Side-chain replacements in a nanobody against a CdiI immunity protein

The target is a CdiI immunity protein domain-containing protein from Nocardiopsis, and the sequence used may be just one domain of it.

Target sequence: MEHPTMEELSDIEEAFGIYLHQDWTIDGNTLEEVFHENDGFEGFRIGVKKGARLLIDSELTELELEKLIAGSWGVGYEPEVEGFENWRSALREIVRLCEAYDQEA

The binder is a 119-residue nanobody (VHH), numbered sequentially along its chain rather than by an antibody scheme.

Starting sequence: QVQLVESGGGLVQPGGSLRLSCAASGSIERIIFMGWYRQAPGEQRESVASMADNGRTYYADSVKGRFTISRDNAKNTVALQMNSLKPEDTAVYYCHALAVVDYYYLHYWGQGTQVTVSS

The predicted pose of the binder on its target:
């Protein structure tokens, strides 16, 4: 069973820190707005999609995902407040948004 | 190579206190979070308390206000102060960590320490 590497998650960690920090709504009101309306996010898109898929497929429980993302990475975005059941739900939406962006390019 | 070593368990009367300690040893690049699970006989293992490396703490509802997790970052050590102990707290307590070791995110578990709360 494969475990993610630090390199494999580095882009999603950095992007989440930049765009989903404690005051994330200054960058947009939804995940879609944050990710589509910030030019700097495009440079992270491939790594964010890869990292999100790895987290979705990982052995981490939802509580462990919260400890990693909200705790260690310091992310201020709260999936349940924003209408998602849990972090995997939000991560799946992030993958969908990254894939939609690929098709527009 | 990486090991989590627990200490501090034992037998205590209801209302008493115990302090558990867990030290992580070995070549660890980063501890993401570290804390405690517990398992009573015939029950599922449950999260008790943990601390992420940014200092944010997490507690099970059943222990809030009675248990306090703390850490010593210089020694890769967490401690669990358990006050106002109840018979329901009787369990094997396991230290758990998610850490980056040799560039991988990996889970580590201690061997467990018995806590028994009995009159």
């Amino acid at each position: 069973m494969e475990h993610p590497t630090m390199e494999e998650l580095s882009d999603i960690e950095e992007a989440f820190g930049i765009y989903l920090h404690q005051d994330w709504t200054i960058d947009g009101n939804t995940l879609e707005e944050v990710f589509h309306e910030n030019d700097g996010f495009e440079g992270f898109r491939i790594g964010v999609k890869k990292g999100a898929r790895l987290l979705i497929d990982s052995e981490l429980t939802e509580l462990e995902l919260e400890k990693l993302i909200a705790g260690s990475w310091g992310v201020g975005y709260e999936p349940e407040v924003e209408g998602f059941e849990n972090w995997r739900s939000a991560l799946r939406e992030i993958v969908r948004l990254c894939e939609a962006y690929d098709q527009e390019a | 190579q990486v090991q989590l070593v627990e200490s501090g368990g034992g037998l205590v009367q209801p209302g008493g206190s115990l302090r558990l300690s867990c030290a992580a040893s070995g070549s660890i690049e980063r501890i993401i979070f570290m804390g405690w699970y517990r398992q009573a006989p015939g029950e599922q293992r449950e999260s008790v308390a943990s601390m992420a490396d940014n200092g944010r703490t997490y507690y099970a509802d059943s222990v809030k206000g009675r248990f306090t997790i703390s850490r010593d970052n210089a020694k890769n050590t967490v401690a669990l102060q358990m006050n106002s102990l109840k018979p329901e707290d009787t369990a094997v307590y396991y230290c758990h960590a998610l850490a980056v070791v040799d560039y991988y995110y990996l889970h580590y578990w201690g061997q467990g320490t018995q806590v028994t709360v009995s009159s």

The site on the target joins two regions: H3 to E13, near the N terminus, and E59 to G74, which runs from a loop through a helix. The nanobody's CDR1 and CDR2 lie mainly along that helix, while CDR3 reaches the N-terminal region and L60.

Every structure and every effect on binding described here is computed, not measured. Each design makes one replacement in the parent, the best design up to that point, and is compared with it.

1. In the nanobody's CDR3, L106 packs on the target's H3. What does L106Y do? Prediction: Computed binding goes down, and the parent stays. Tyrosine still packs on H3, and new hydrogen bonds link binder Y58 and Y105 to target G71 and H3, but the salt bridge from binder R56 to target E66 is lost. The larger ring may shift how the nanobody sits.

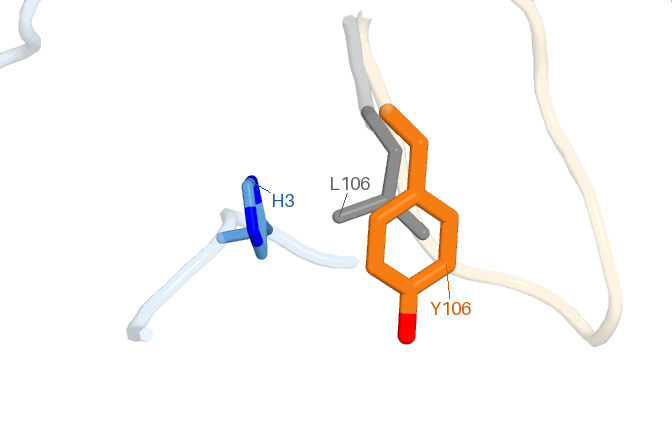
L106Y beside target H3, with the old side chain in gray, the new one in orange and target residues in blue. These views use one predicted model apiece and draw its polar contacts as dashes; the discussion ignores those that don't recur across predictions.

2. F33 in CDR1 lies against E64 and K67 of the target helix. How does F33I fare? Prediction: Predicted affinity is far lower, so phenylalanine is kept. No reliable bound arrangement emerges. A flat ring can cover the carbon stems of these charged side chains, which a shorter, branched residue probably cannot.

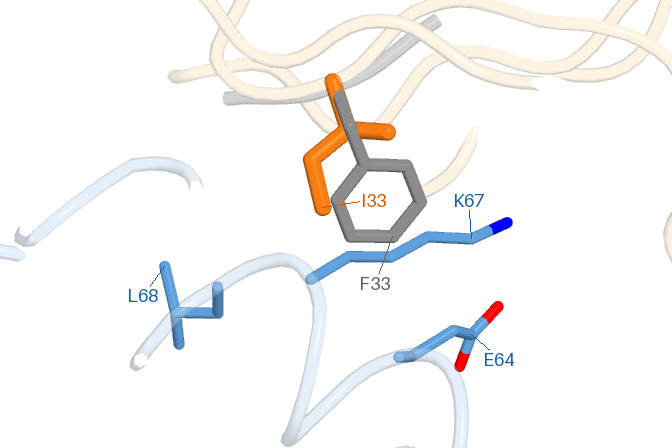
F33I with target E64, K67 and L68.

3. V100 in CDR3 rests on target M6. What follows from V100I? Prediction: Computed binding goes up, and this design becomes the parent. The partner is still M6, so the extra methylene presumably gives a closer hydrophobic fit against the flexible methionine.

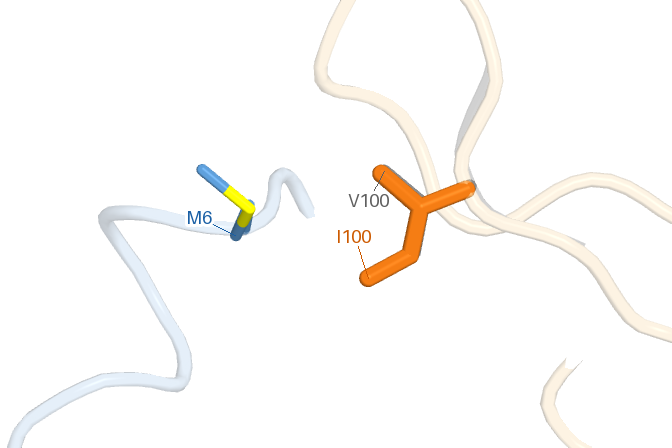
V100I next to target M6.

4. I32 in CDR1 packs against target L68. What is the effect of I32T? Prediction: Predicted affinity is about the same, and the replacement is not adopted. Threonine touches both L68 and S72, while binder R30 loses its hydrogen bond to S72. The gain and the loss may offset each other.

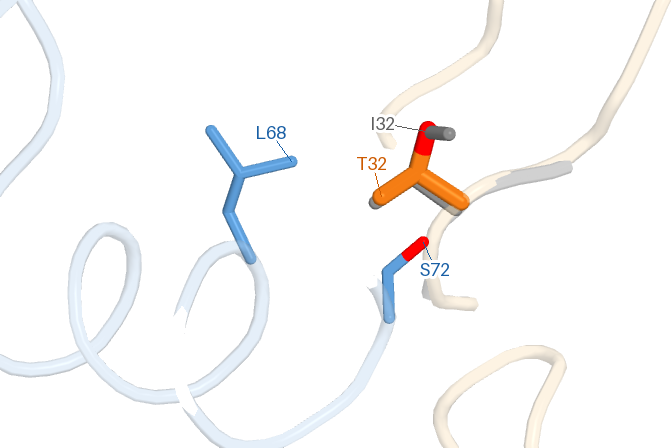
I32T with target L68 and S72.

5. Y103 in CDR3 packs on target M6 and forms a backbone-to-backbone hydrogen bond with it. What happens with Y103G? Prediction: Computed binding hardly moves, and the parent is retained. The packing disappears with the ring, but the hydrogen bond survives, suggesting that the main chain does the useful work here.

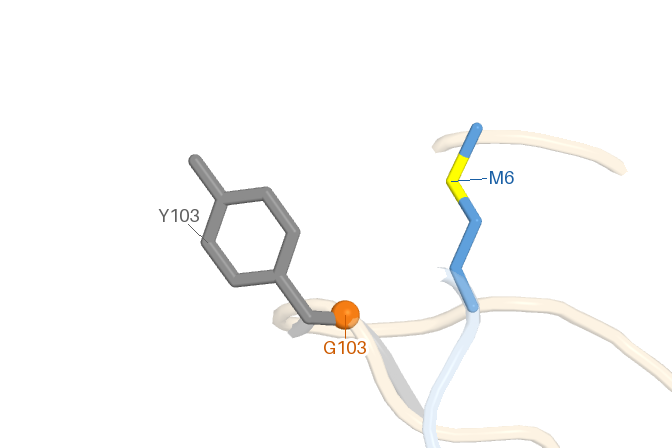
Y103G beside target M6.

6. Y105 in CDR3 packs on target T5, M6 and L9, and its backbone hydrogen-bonds to that of P4. How does Y105F, which removes the hydroxyl, compare? Prediction: Computed binding goes down sharply, so tyrosine stays. The complex can no longer be modelled with confidence. The hydroxyl appears to matter, although the parent's contacts do not show why.

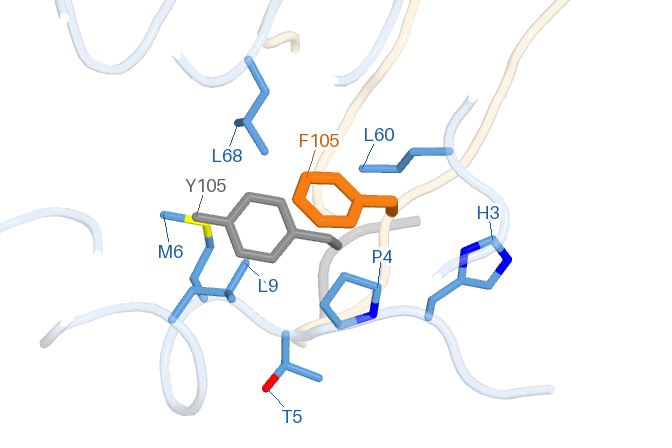
Y105F among target H3, P4, T5, M6, L9, L60 and L68.

7. D53 in CDR2 sits against target S72 and hydrogen-bonds to it. What does D53P bring? Prediction: The design has much lower predicted affinity and is set aside. Its position on the target is uncertain. Proline lacks the carboxylate and restricts the backbone, so it could both remove the bond and distort the loop.

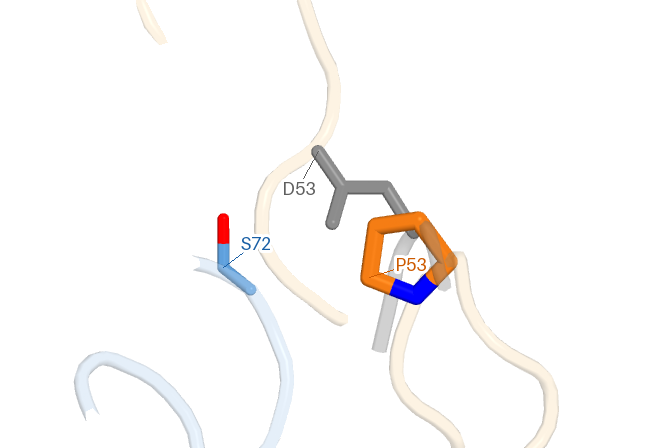
D53P near target S72.

8. H107 in CDR3 packs on target E59. What comes of H107D? Prediction: Predicted affinity is lower, leaving the parent in place. Aspartate hydrogen-bonds to target H3 but brings a negative charge close to E64, and binder Y104 and L106 stop packing on H3. Repulsion from this acidic patch probably displaces the loop.

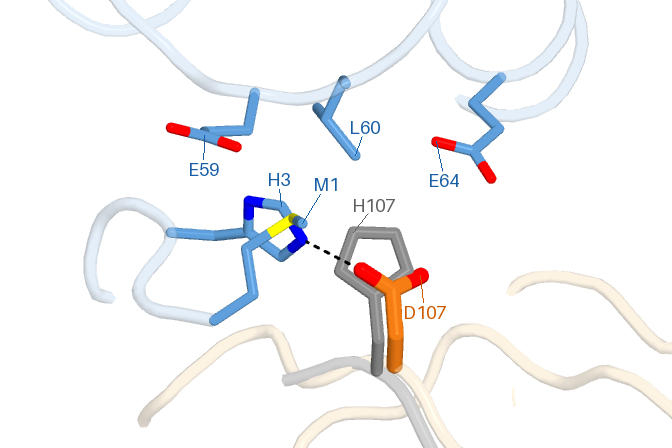
H107D with target M1, H3, E59, L60 and E64.

9. Y58 in CDR2 lies on target E66 and K67. What does removing its hydroxyl through Y58F do? Prediction: Predicted affinity is higher, and F58 joins I100 in the new parent. The ring keeps its partners and also reaches G71. Binder R56 now packs on G71 too, and framework S47 gains a hydrogen bond to K67. Without the hydroxyl, this face of the nanobody may settle closer to the helix.

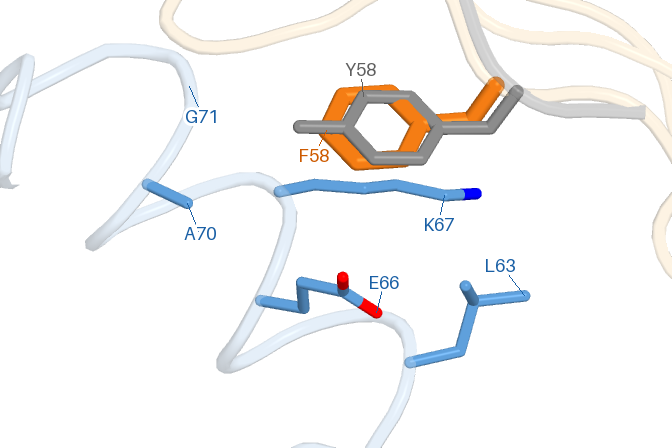
Y58F with target L63, E66, K67, A70 and G71.

10. In this parent, binder Y105 packs on target P4, T5, M6 and L9 and has its backbone bond to P4. How does Y105H fare? Prediction: A large drop in computed binding rules it out. Histidine keeps the backbone bond and adds another hydrogen bond to the P4 backbone, but packs only on L9. The smaller, more polar ring seems to cover too little of this surface.

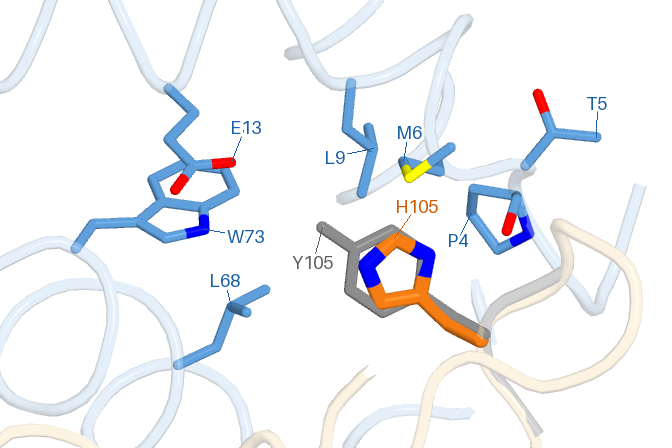
Y105H among target P4, T5, M6, L9, E13, L68 and W73.

11. Y104 in CDR3 touches target H3 and T5. What is the result of Y104I? Prediction: Computed binding is essentially unchanged, and the parent keeps tyrosine. Isoleucine holds on to H3 and gives up T5, so that contact apparently adds little.

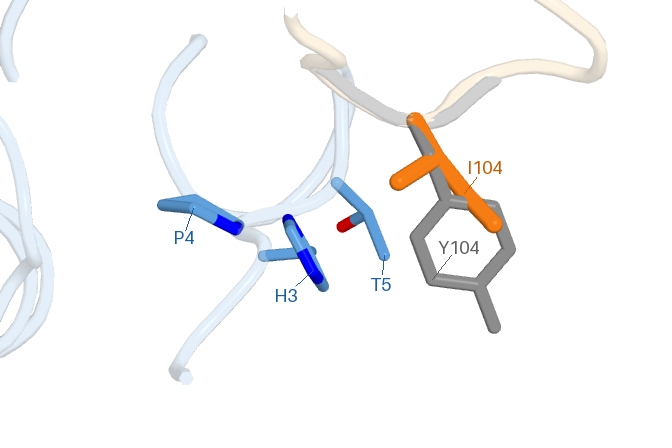
Y104I with target H3, P4 and T5.

12. Binder F33 still packs on target E64 and K67. What happens when F33K puts a positive charge there? Prediction: Predicted affinity is far lower, and the design is dropped. No dependable complex is found. Lysine could in principle pair with E64, but it would also lie near K67. As with isoleucine, losing the ring is a likely cause.

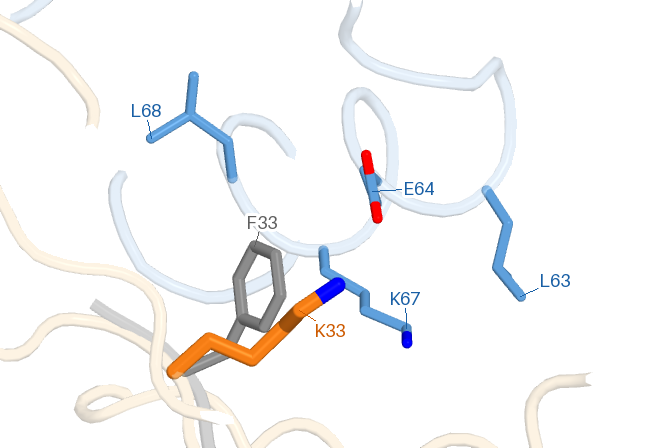
F33K laid onto the parent's pose, with target L63, E64, K67 and L68.

13. Y105N puts a small amide where the binder's tyrosine meets target P4, T5, M6 and L9. How does it compare? Prediction: Computed binding goes down steeply, so the parent stands. The model gives no trustworthy placement. Taken with phenylalanine and histidine, this suggests that neither a ring nor a polar group is enough without tyrosine's particular size and shape.

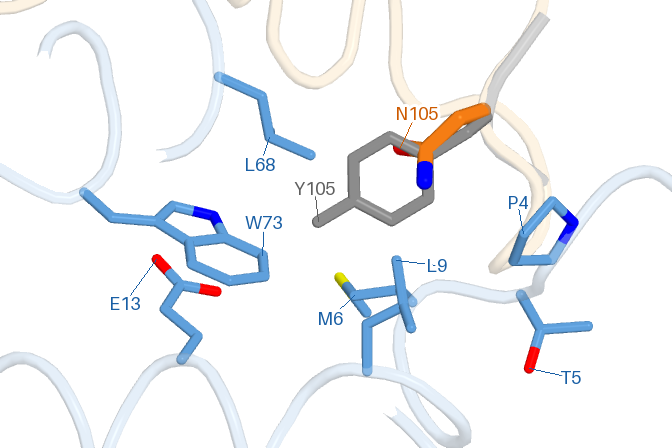
Y105N laid onto the parent's pose, with target P4, T5, M6, L9, E13, L68 and W73.

14. Binder F58 spans target E66, K67 and G71. What does F58T do? Prediction: Predicted affinity is lower, and F58 remains. Threonine only grazes K67, and binder S50 loses its hydrogen bond to that lysine. The ring may help hold K67 in place for its polar partners.

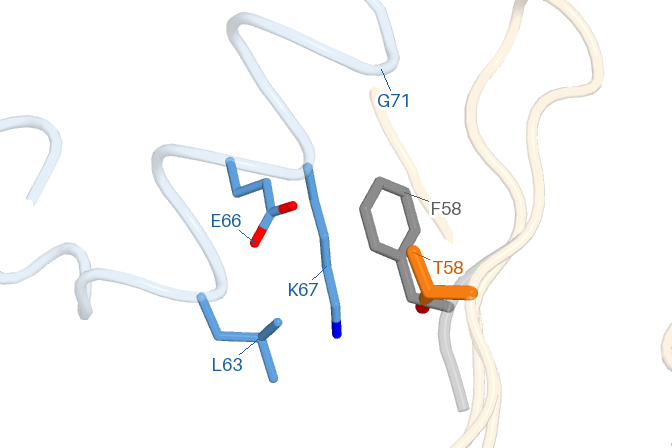
F58T with target L63, E66, K67 and G71.

15. Binder Y103 still has its packing and backbone bond with target M6. What does Y103G do now that the parent carries F58? Prediction: There is no appreciable change in computed binding, and the parent stays. Glycine again keeps only the backbone bond, supporting the idea that this side chain is dispensable.

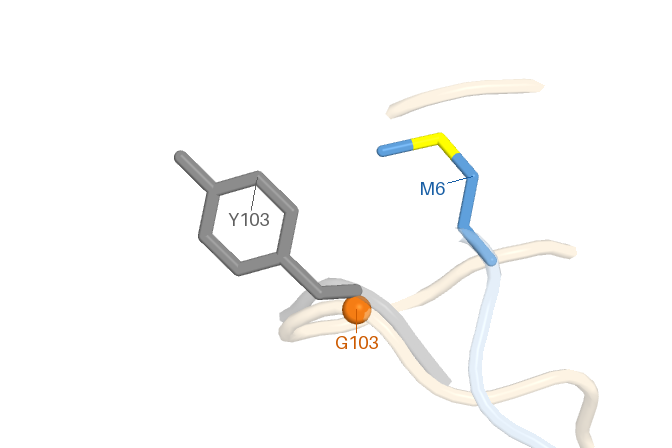
Y103G next to target M6.

16. F58V sets a small hydrophobic residue where the binder's ring covers target E66, K67 and G71. What follows? Prediction: Computed binding goes down a long way, and valine is not kept. It makes no lasting contact with the target. Binder F33 and A52 gain packing on L68 and S72, but the S50 bond to K67 and the Y105 packing on P4 are lost. Like threonine, valine seems too short, though the contacts do not clearly explain its larger drop.

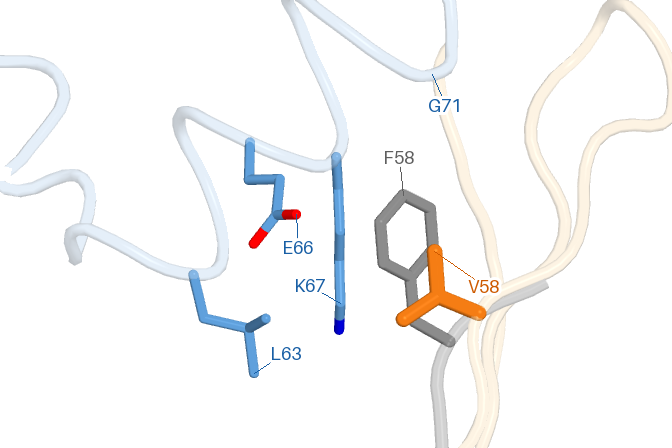
F58V with target L63, E66, K67 and G71.

17. In the current parent, binder H107 only brushes target L60 and E64. What is the effect of H107K? Prediction: Computed binding goes up, and the replacement is kept. Lysine forms a salt bridge with E64, hydrogen-bonds to the E59 backbone and packs on E59, L60 and E64. Binder H96 gains a hydrogen bond to E64 as framework Y37 loses one. A long, positive side chain appears to suit this acidic patch, consistent with the opposite result for aspartate.

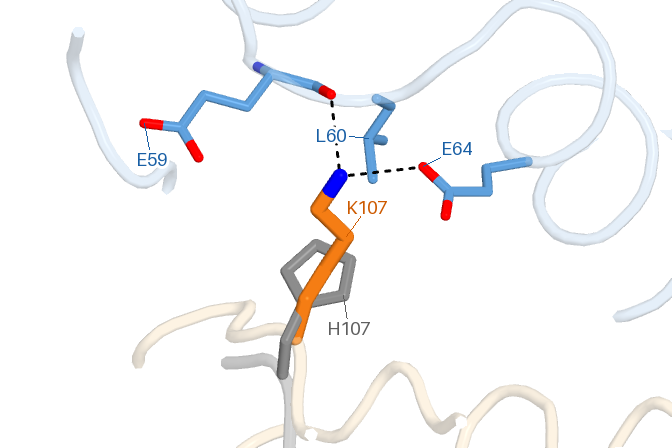
H107K with target E59, L60 and E64.

The best design overall carries V100I, Y58F and H107K. Its predicted affinity is far higher than that of the starting nanobody, and its interface is modelled with confidence.

Final sequence: QVQLVESGGGLVQPGGSLRLSCAASGSIERIIFMGWYRQAPGEQRESVASMADNGRTFYADSVKGRFTISRDNAKNTVALQMNSLKPEDTAVYYCHALAIVDYYYLKYWGQGTQVTVSS

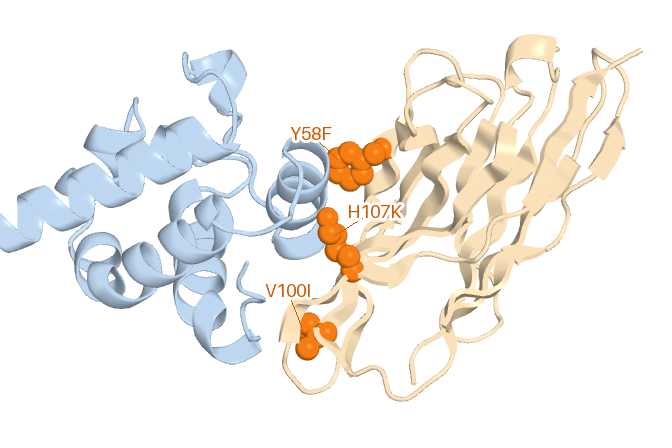
The whole final complex, with the target in pale blue, the binder in pale orange and the side chains that differ from the start as orange spheres.

Along the target helix, the predictions favor aromatic rings at binder positions 33 and 58, lying on E64, E66, K67 and G71, with phenylalanine preferred to tyrosine at 58. Polar residues surround them: S47 and S50 bond to K67, N54 to the G71 backbone and D53 to S72. In the target's N-terminal region, they favor tyrosine specifically at binder position 105, isoleucine over valine at 100 against M6, and backbone pairing from 103 and 105. Beside target E59 and E64, they favor lysine at 107.

There is some freedom at binder positions 32, 103 and 104, where threonine, glycine and isoleucine, each tried separately, leave computed binding about the same. The predictions argue against non-aromatic residues at 33 and 58, phenylalanine, histidine or asparagine at 105, proline at 53, tyrosine at 106 and a negative charge at 107.